User: The target is the bacterial flagellar assembly factor FliW.

Target sequence: MMIETSRFGSIAVSENDIITFPEGMLGFSKIDQYVLVERADDSLFVWLQALKKPTVAFPLLEPQILERNYRVEMMDEDFKMIRLKDLKHAKVFSIITIPTDPSKMTANLKAPVVINVKGRMAKQVILHNQEYPIRKAIFSELQQYCLSAERTIFPTEESSSYHAIPISEQGINQARKISENL

Starting minibinder: MKLTEENRQELLVIARNLRKAVDEMDDLSPDEKERFFLKILREAGPAYPPAEIVDQFIEWLVSQ

Model: All structures and binding effects here are computed predictions, not experimental findings.

User: For the first trial, is the predicted effect of P46Y+P50Y on affinity enhancing, neutral or detrimental?

Model: Detrimental. Binder Tyr46 keeps proline's backbone hydrogen bond to target Arg7 and reaches target Trp47 and Tyr162, while position 50 loses its faint contacts. Neighbouring contacts shift, perhaps to accommodate the bulk, but neither edit can be blamed alone. The starting design stays.

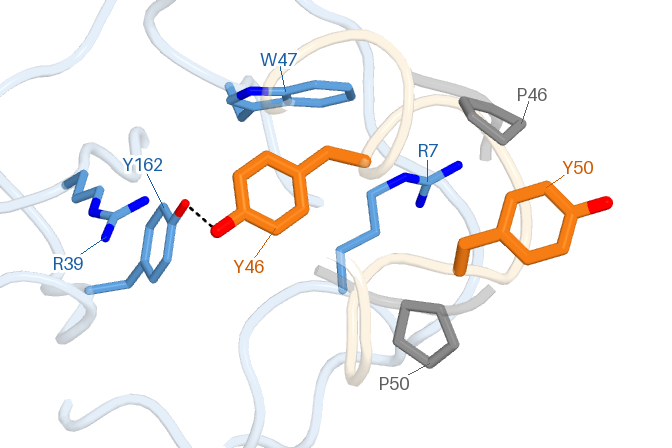
P46Y+P50Y near target Arg7, Trp47 and Tyr162, with the old binder overlaid on the new pose (old side chains gray, new orange, target residues blue). Each close-up shows one of several predicted models, with close polar atoms joined by dashes; only those that persist from model to model count as bonds in the text.

User: Is K39R expected to enhance or reduce affinity?

Model: It is expected to do neither, and is dropped. On the binder's second helix, arginine preserves lysine's salt bridge to target Asp42 and contact with Cys146, so the two positive side chains seem interchangeable.

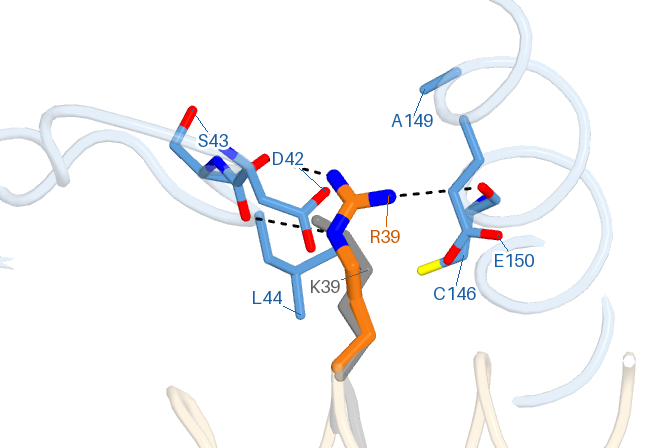
K39R near target Asp42, Ser43, Leu44 and Cys146.

User: Does I40Y improve predicted binding?

Model: No, it is a large regression. Binder Ile40 rests against target Leu142, whereas the variant cannot be placed reliably. A bulky, polar-tipped ring may not fit this hydrophobic spot.

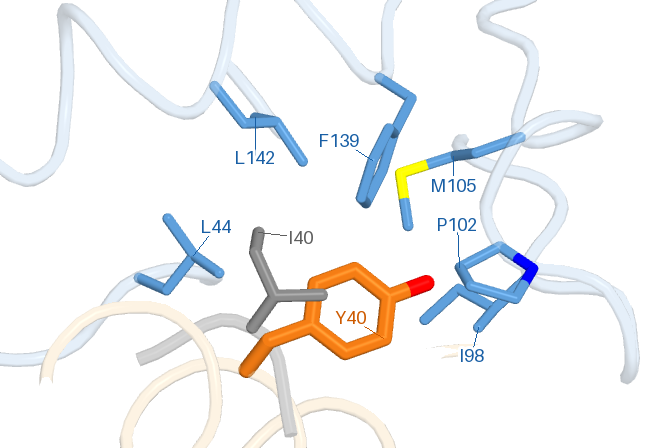
I40Y near target Leu44, Met105, Phe139 and Leu142.

User: Where do the predictions sort A51M+E52M: stronger binder, weaker binder or no change?

Model: Weaker binder. On the binder's third helix, Met51 retains the backbone hydrogen bond to target Arg7 and contact with Tyr162, and adds packing against Arg7. Position 52 loses a glancing contact with target Ser160. These small differences do not explain the decline.

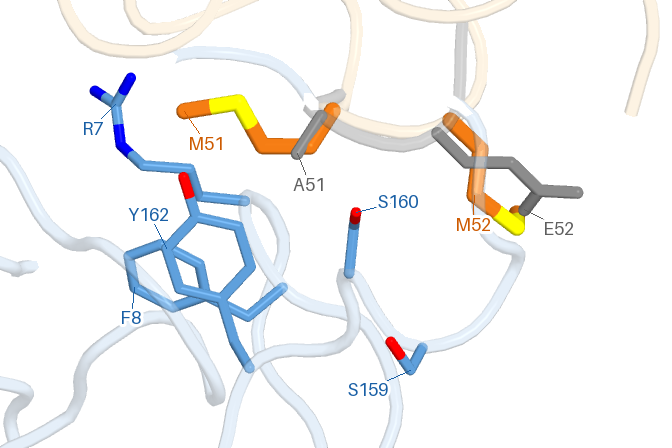
A51M+E52M near target Arg7, Ser160 and Tyr162.

User: Would F36E+P50L be expected to give me a better binder?

Model: No, a far worse one, with no dependable pose. Binder Phe36 lies against target Phe139, Leu142, Gln143 and Cys146, while binder Pro50 only grazes target Ser6 and Arg7. Putting a charge on that largely hydrophobic helix face is the likelier cause, though the edits are not separated.

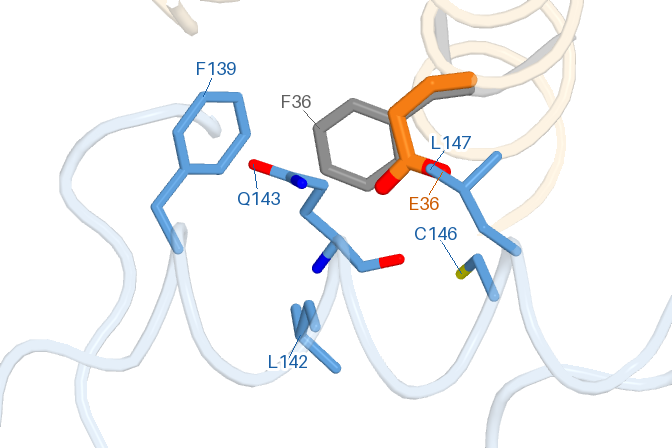
F36E, overlaid on the earlier design's pose, near target Phe139, Leu142, Gln143 and Cys146.

User: Does modelled binding get worse or better with P46V?

Model: Better, most likely. Binder Val46 keeps the backbone hydrogen bond to target Arg7 and adds packing against Phe8 and Trp47. A compact hydrophobic group may suit these rings better than tyrosine, although that earlier trial includes another edit. This becomes the best design so far.

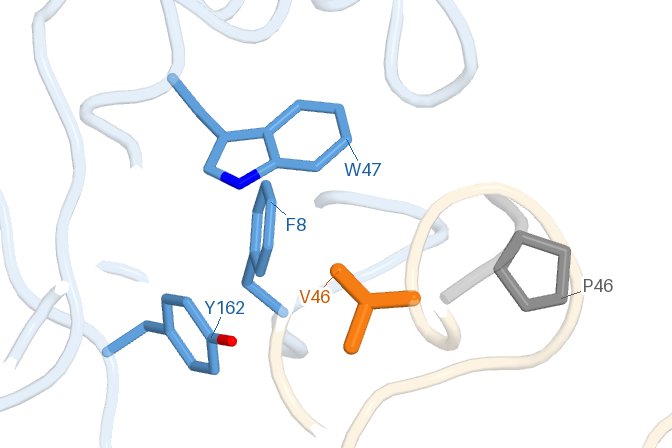
P46V near target Phe8, Trp47 and Tyr162, with the old binder overlaid on the new pose.

User: How would you classify the predicted effect of D31E+S63R on affinity?

Model: Enhancing, so both edits carry forward. Neither helical position holds a lasting target contact before or after. Target Arg39 switches its salt bridge from binder Glu43 to Asp55, but the contacts offer no clear explanation.

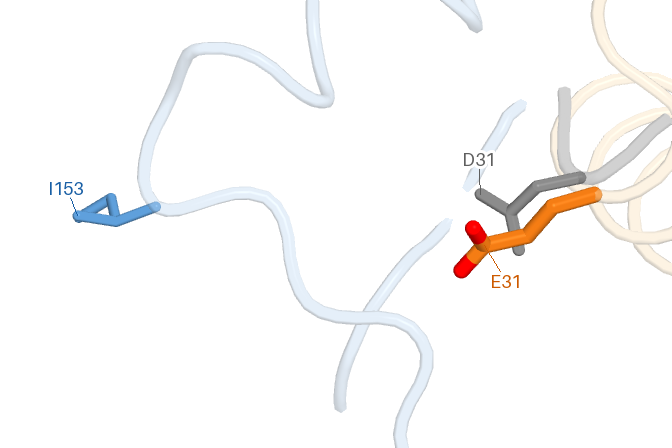
D31E near target Ile153.

User: Is A44V expected to be affinity-enhancing or affinity-reducing?

Model: Expected to be enhancing. Binder Ala44 touches only target Pro102, whereas valine also reaches Ile98 and Met105. Its two extra methyl groups probably fill space against this hydrophobic loop. The edit is kept.

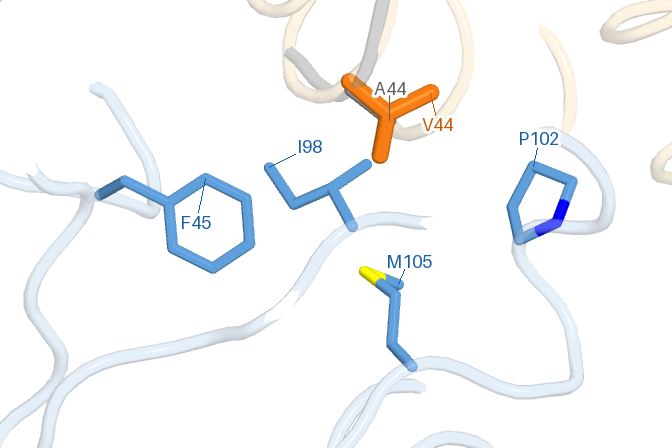
A44V near target Phe45, Ile98, Pro102 and Met105.

User: Does M25S represent a predicted improvement?

Model: No, it is neither better nor worse. This binder loop residue trades packing against target Phe139 and Gln143 for a hydrogen bond to Gln143, which may compensate. Methionine stays.

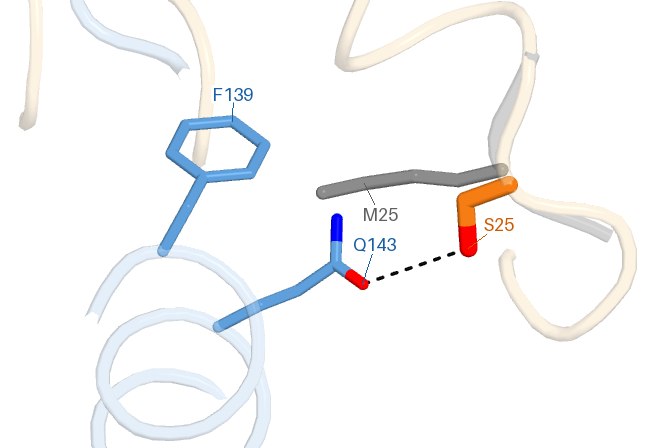
M25S near target Phe139 and Gln143.

User: Is I14Q+V44I modelled as stronger, weaker or unchanged?

Model: Much weaker, with no trustworthy placement. In the best design so far, binder Ile14 meets target Thr100 and Pro102, and binder Val44 sits against the same loop. Glutamine may sacrifice hydrophobic packing, or isoleucine may overfill the space. The trial cannot tell which.

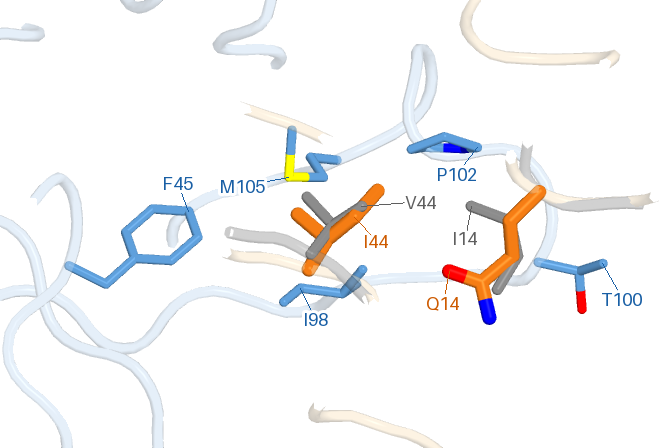
I14Q+V44I near target Ile98, Thr100, Pro102 and Met105.

User: Would ordering V22A+V44A give me a better predicted binder?

Model: No, a much worse one. Binder Ala44 loses target Met105, undoing the earlier gain, and position 22 loses its light touch on target Phe139. The size of the drop suggests binder Val22 matters too, perhaps by supporting the fold. Both valines stay.

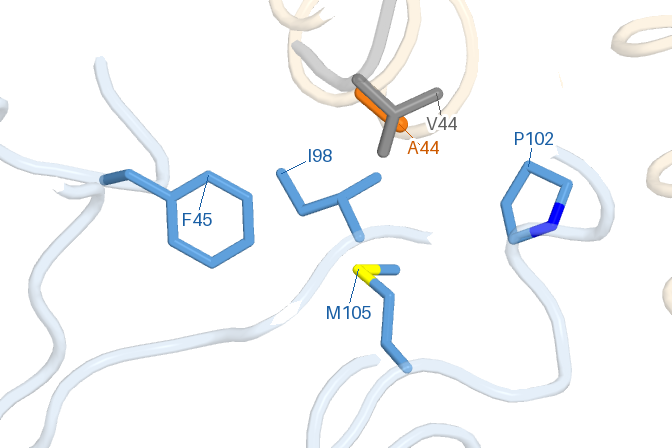
V44A near target Ile98, Pro102 and Met105.

User: Is binding predicted to get worse or better with K39Y+P49Q?

Model: Better, most likely, and both edits are kept. Binder Lys39 by now touches only target Cys146. Tyrosine adds packing against target Leu44 and Phe154, plus hydrogen bonds to Arg151 and the Leu44 backbone, so its ring and hydroxyl plausibly suit this mixed surface. Binder position 49 has no stable contact either way, but removing proline could relax its loop, so the credit is unresolved.

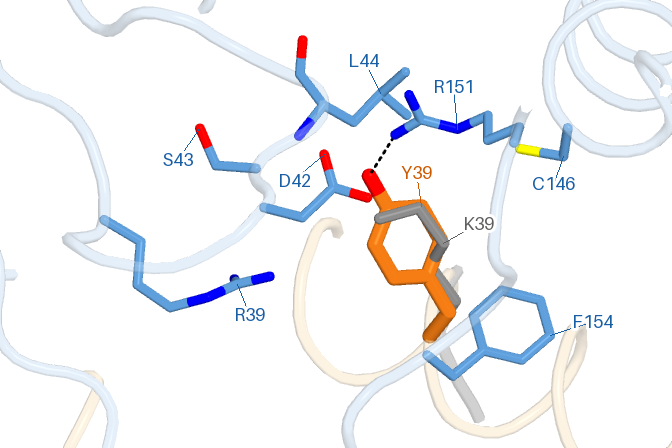
K39Y near target Leu44, Cys146, Arg151 and Phe154.

User: Is the computed effect of Y39E enhancing, neutral or detrimental?

Model: Neutral, so tyrosine stays. Binder Glu39 keeps target Cys146 and loses Leu44 and Phe154, but forms a salt bridge with Arg151. That charge pairing may offset the lost ring contacts.

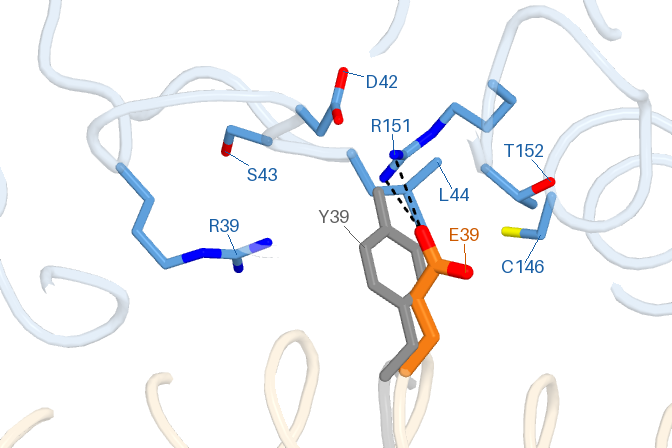
Y39E near target Leu44, Cys146 and Arg151.

User: Should I expect E43S+A51V to raise or lower affinity?

Model: Neither is expected, and the pair is dropped. Binder Ser43 gives up the salt bridge to target Arg39 but hydrogen-bonds to target Ser43 and still touches Leu44 and Phe45. Binder Val51 keeps alanine's contacts. The salt bridge appears dispensable.

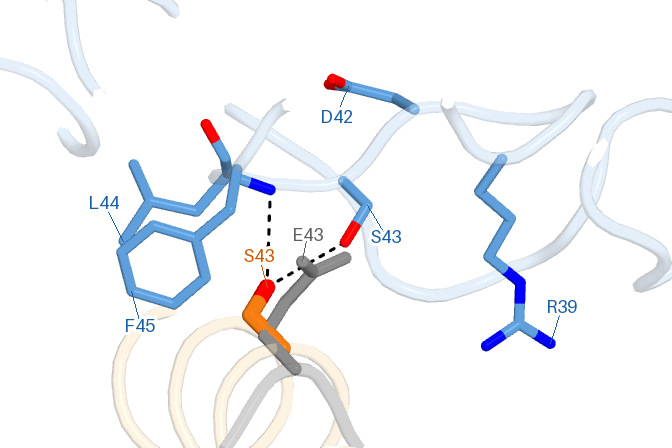
E43S near target Arg39, Ser43, Leu44 and Phe45.

User: Does E32R+R42K improve modelled binding?

Model: No, it is about the same, and neither edit is kept. Binder position 32 exchanges a marginal contact with target Phe154 for a hydrogen bond to the Leu147 backbone. Binder Lys42, like arginine, lies against target Arg39, so two positive charges remain adjacent.

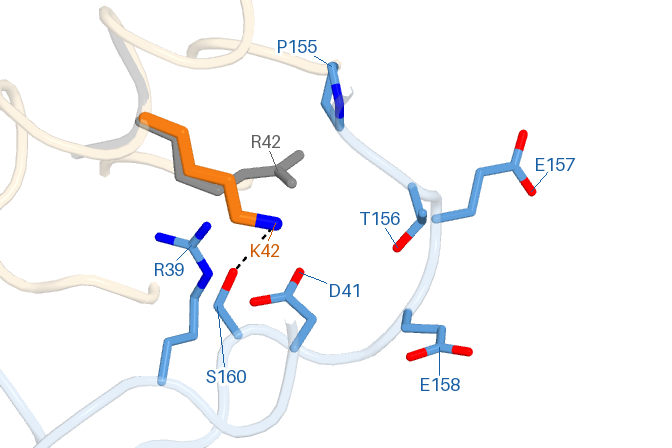
R42K near target Arg39, Asp41 and Pro155.

User: Which predicted bin fits N17R: stronger, weaker or no change?

Model: No change. On the binder's first helix, both residues touch target Asp101 and hydrogen-bond to Thr100, in asparagine's case to its backbone. The added charge seems to bring little, and asparagine stays.

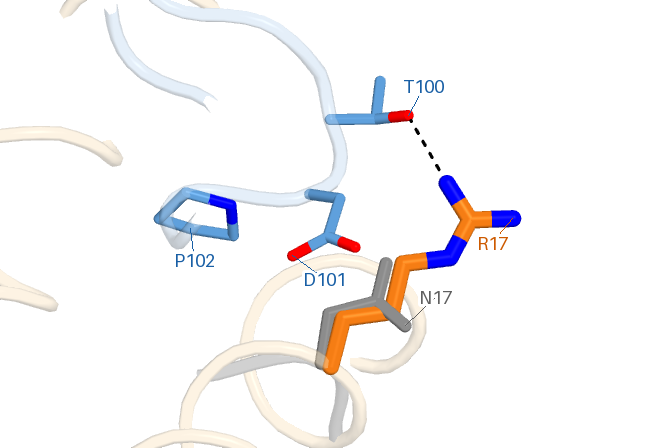
N17R near target Thr100, Asp101 and Pro102.

User: Would F36Q be predicted to beat the best design so far?

Model: No, it is a worse predicted binder. Binder Gln36 hydrogen-bonds to target Gln143 and touches Leu147, but loses the ring's contacts with target Phe139, Cys146 and Phe154. Polar bonds apparently cannot replace that packing, consistent with the trial containing F36E.

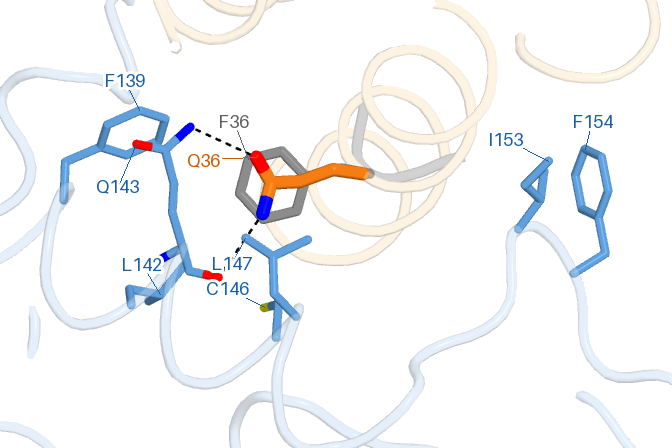
F36Q near target Phe139, Gln143, Cys146 and Phe154.

User: Which design is best overall, and what does this target want?

Model: The best carries D31E+K39Y+A44V+P46V+P49Q+S63R and is predicted to bind far better than the start, with a confidently modelled interface.

Final sequence: MKLTEENRQELLVIARNLRKAVDEMDDLSPEEKERFFLYILREVGVAYQPAEIVDQFIEWLVRQ

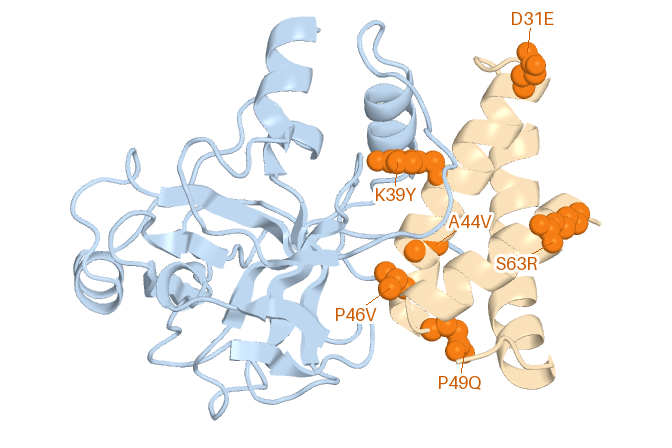
The whole final complex, with the target pale blue, the binder pale orange and side chains that differ from the start as orange spheres.

The predictions favor well-fitted hydrophobic side chains along the binder's second helix: an aromatic ring at 36 against target Phe139 and Cys146, valine at 44 against target Ile98, Pro102 and Met105, and valine at 46 against target Phe8 and Trp47. Binder Ile14 and Tyr48 also hold the target loop around Thr100, while the backbones of binder residues 46 and 51 bond to target Arg7.

Polar positions look more forgiving. At binder position 39, tyrosine and glutamate both engage target Arg151 and fare alike, and the edits tried at 17, 25, 32, 42 and 43 change little. The predictions favor avoiding polar replacements at 36 and tyrosine at 40. On the less certain evidence of paired edits, they also favor keeping binder Ile14, Val22 and Val44, and avoiding bulky replacements at 46 and 50 to 52.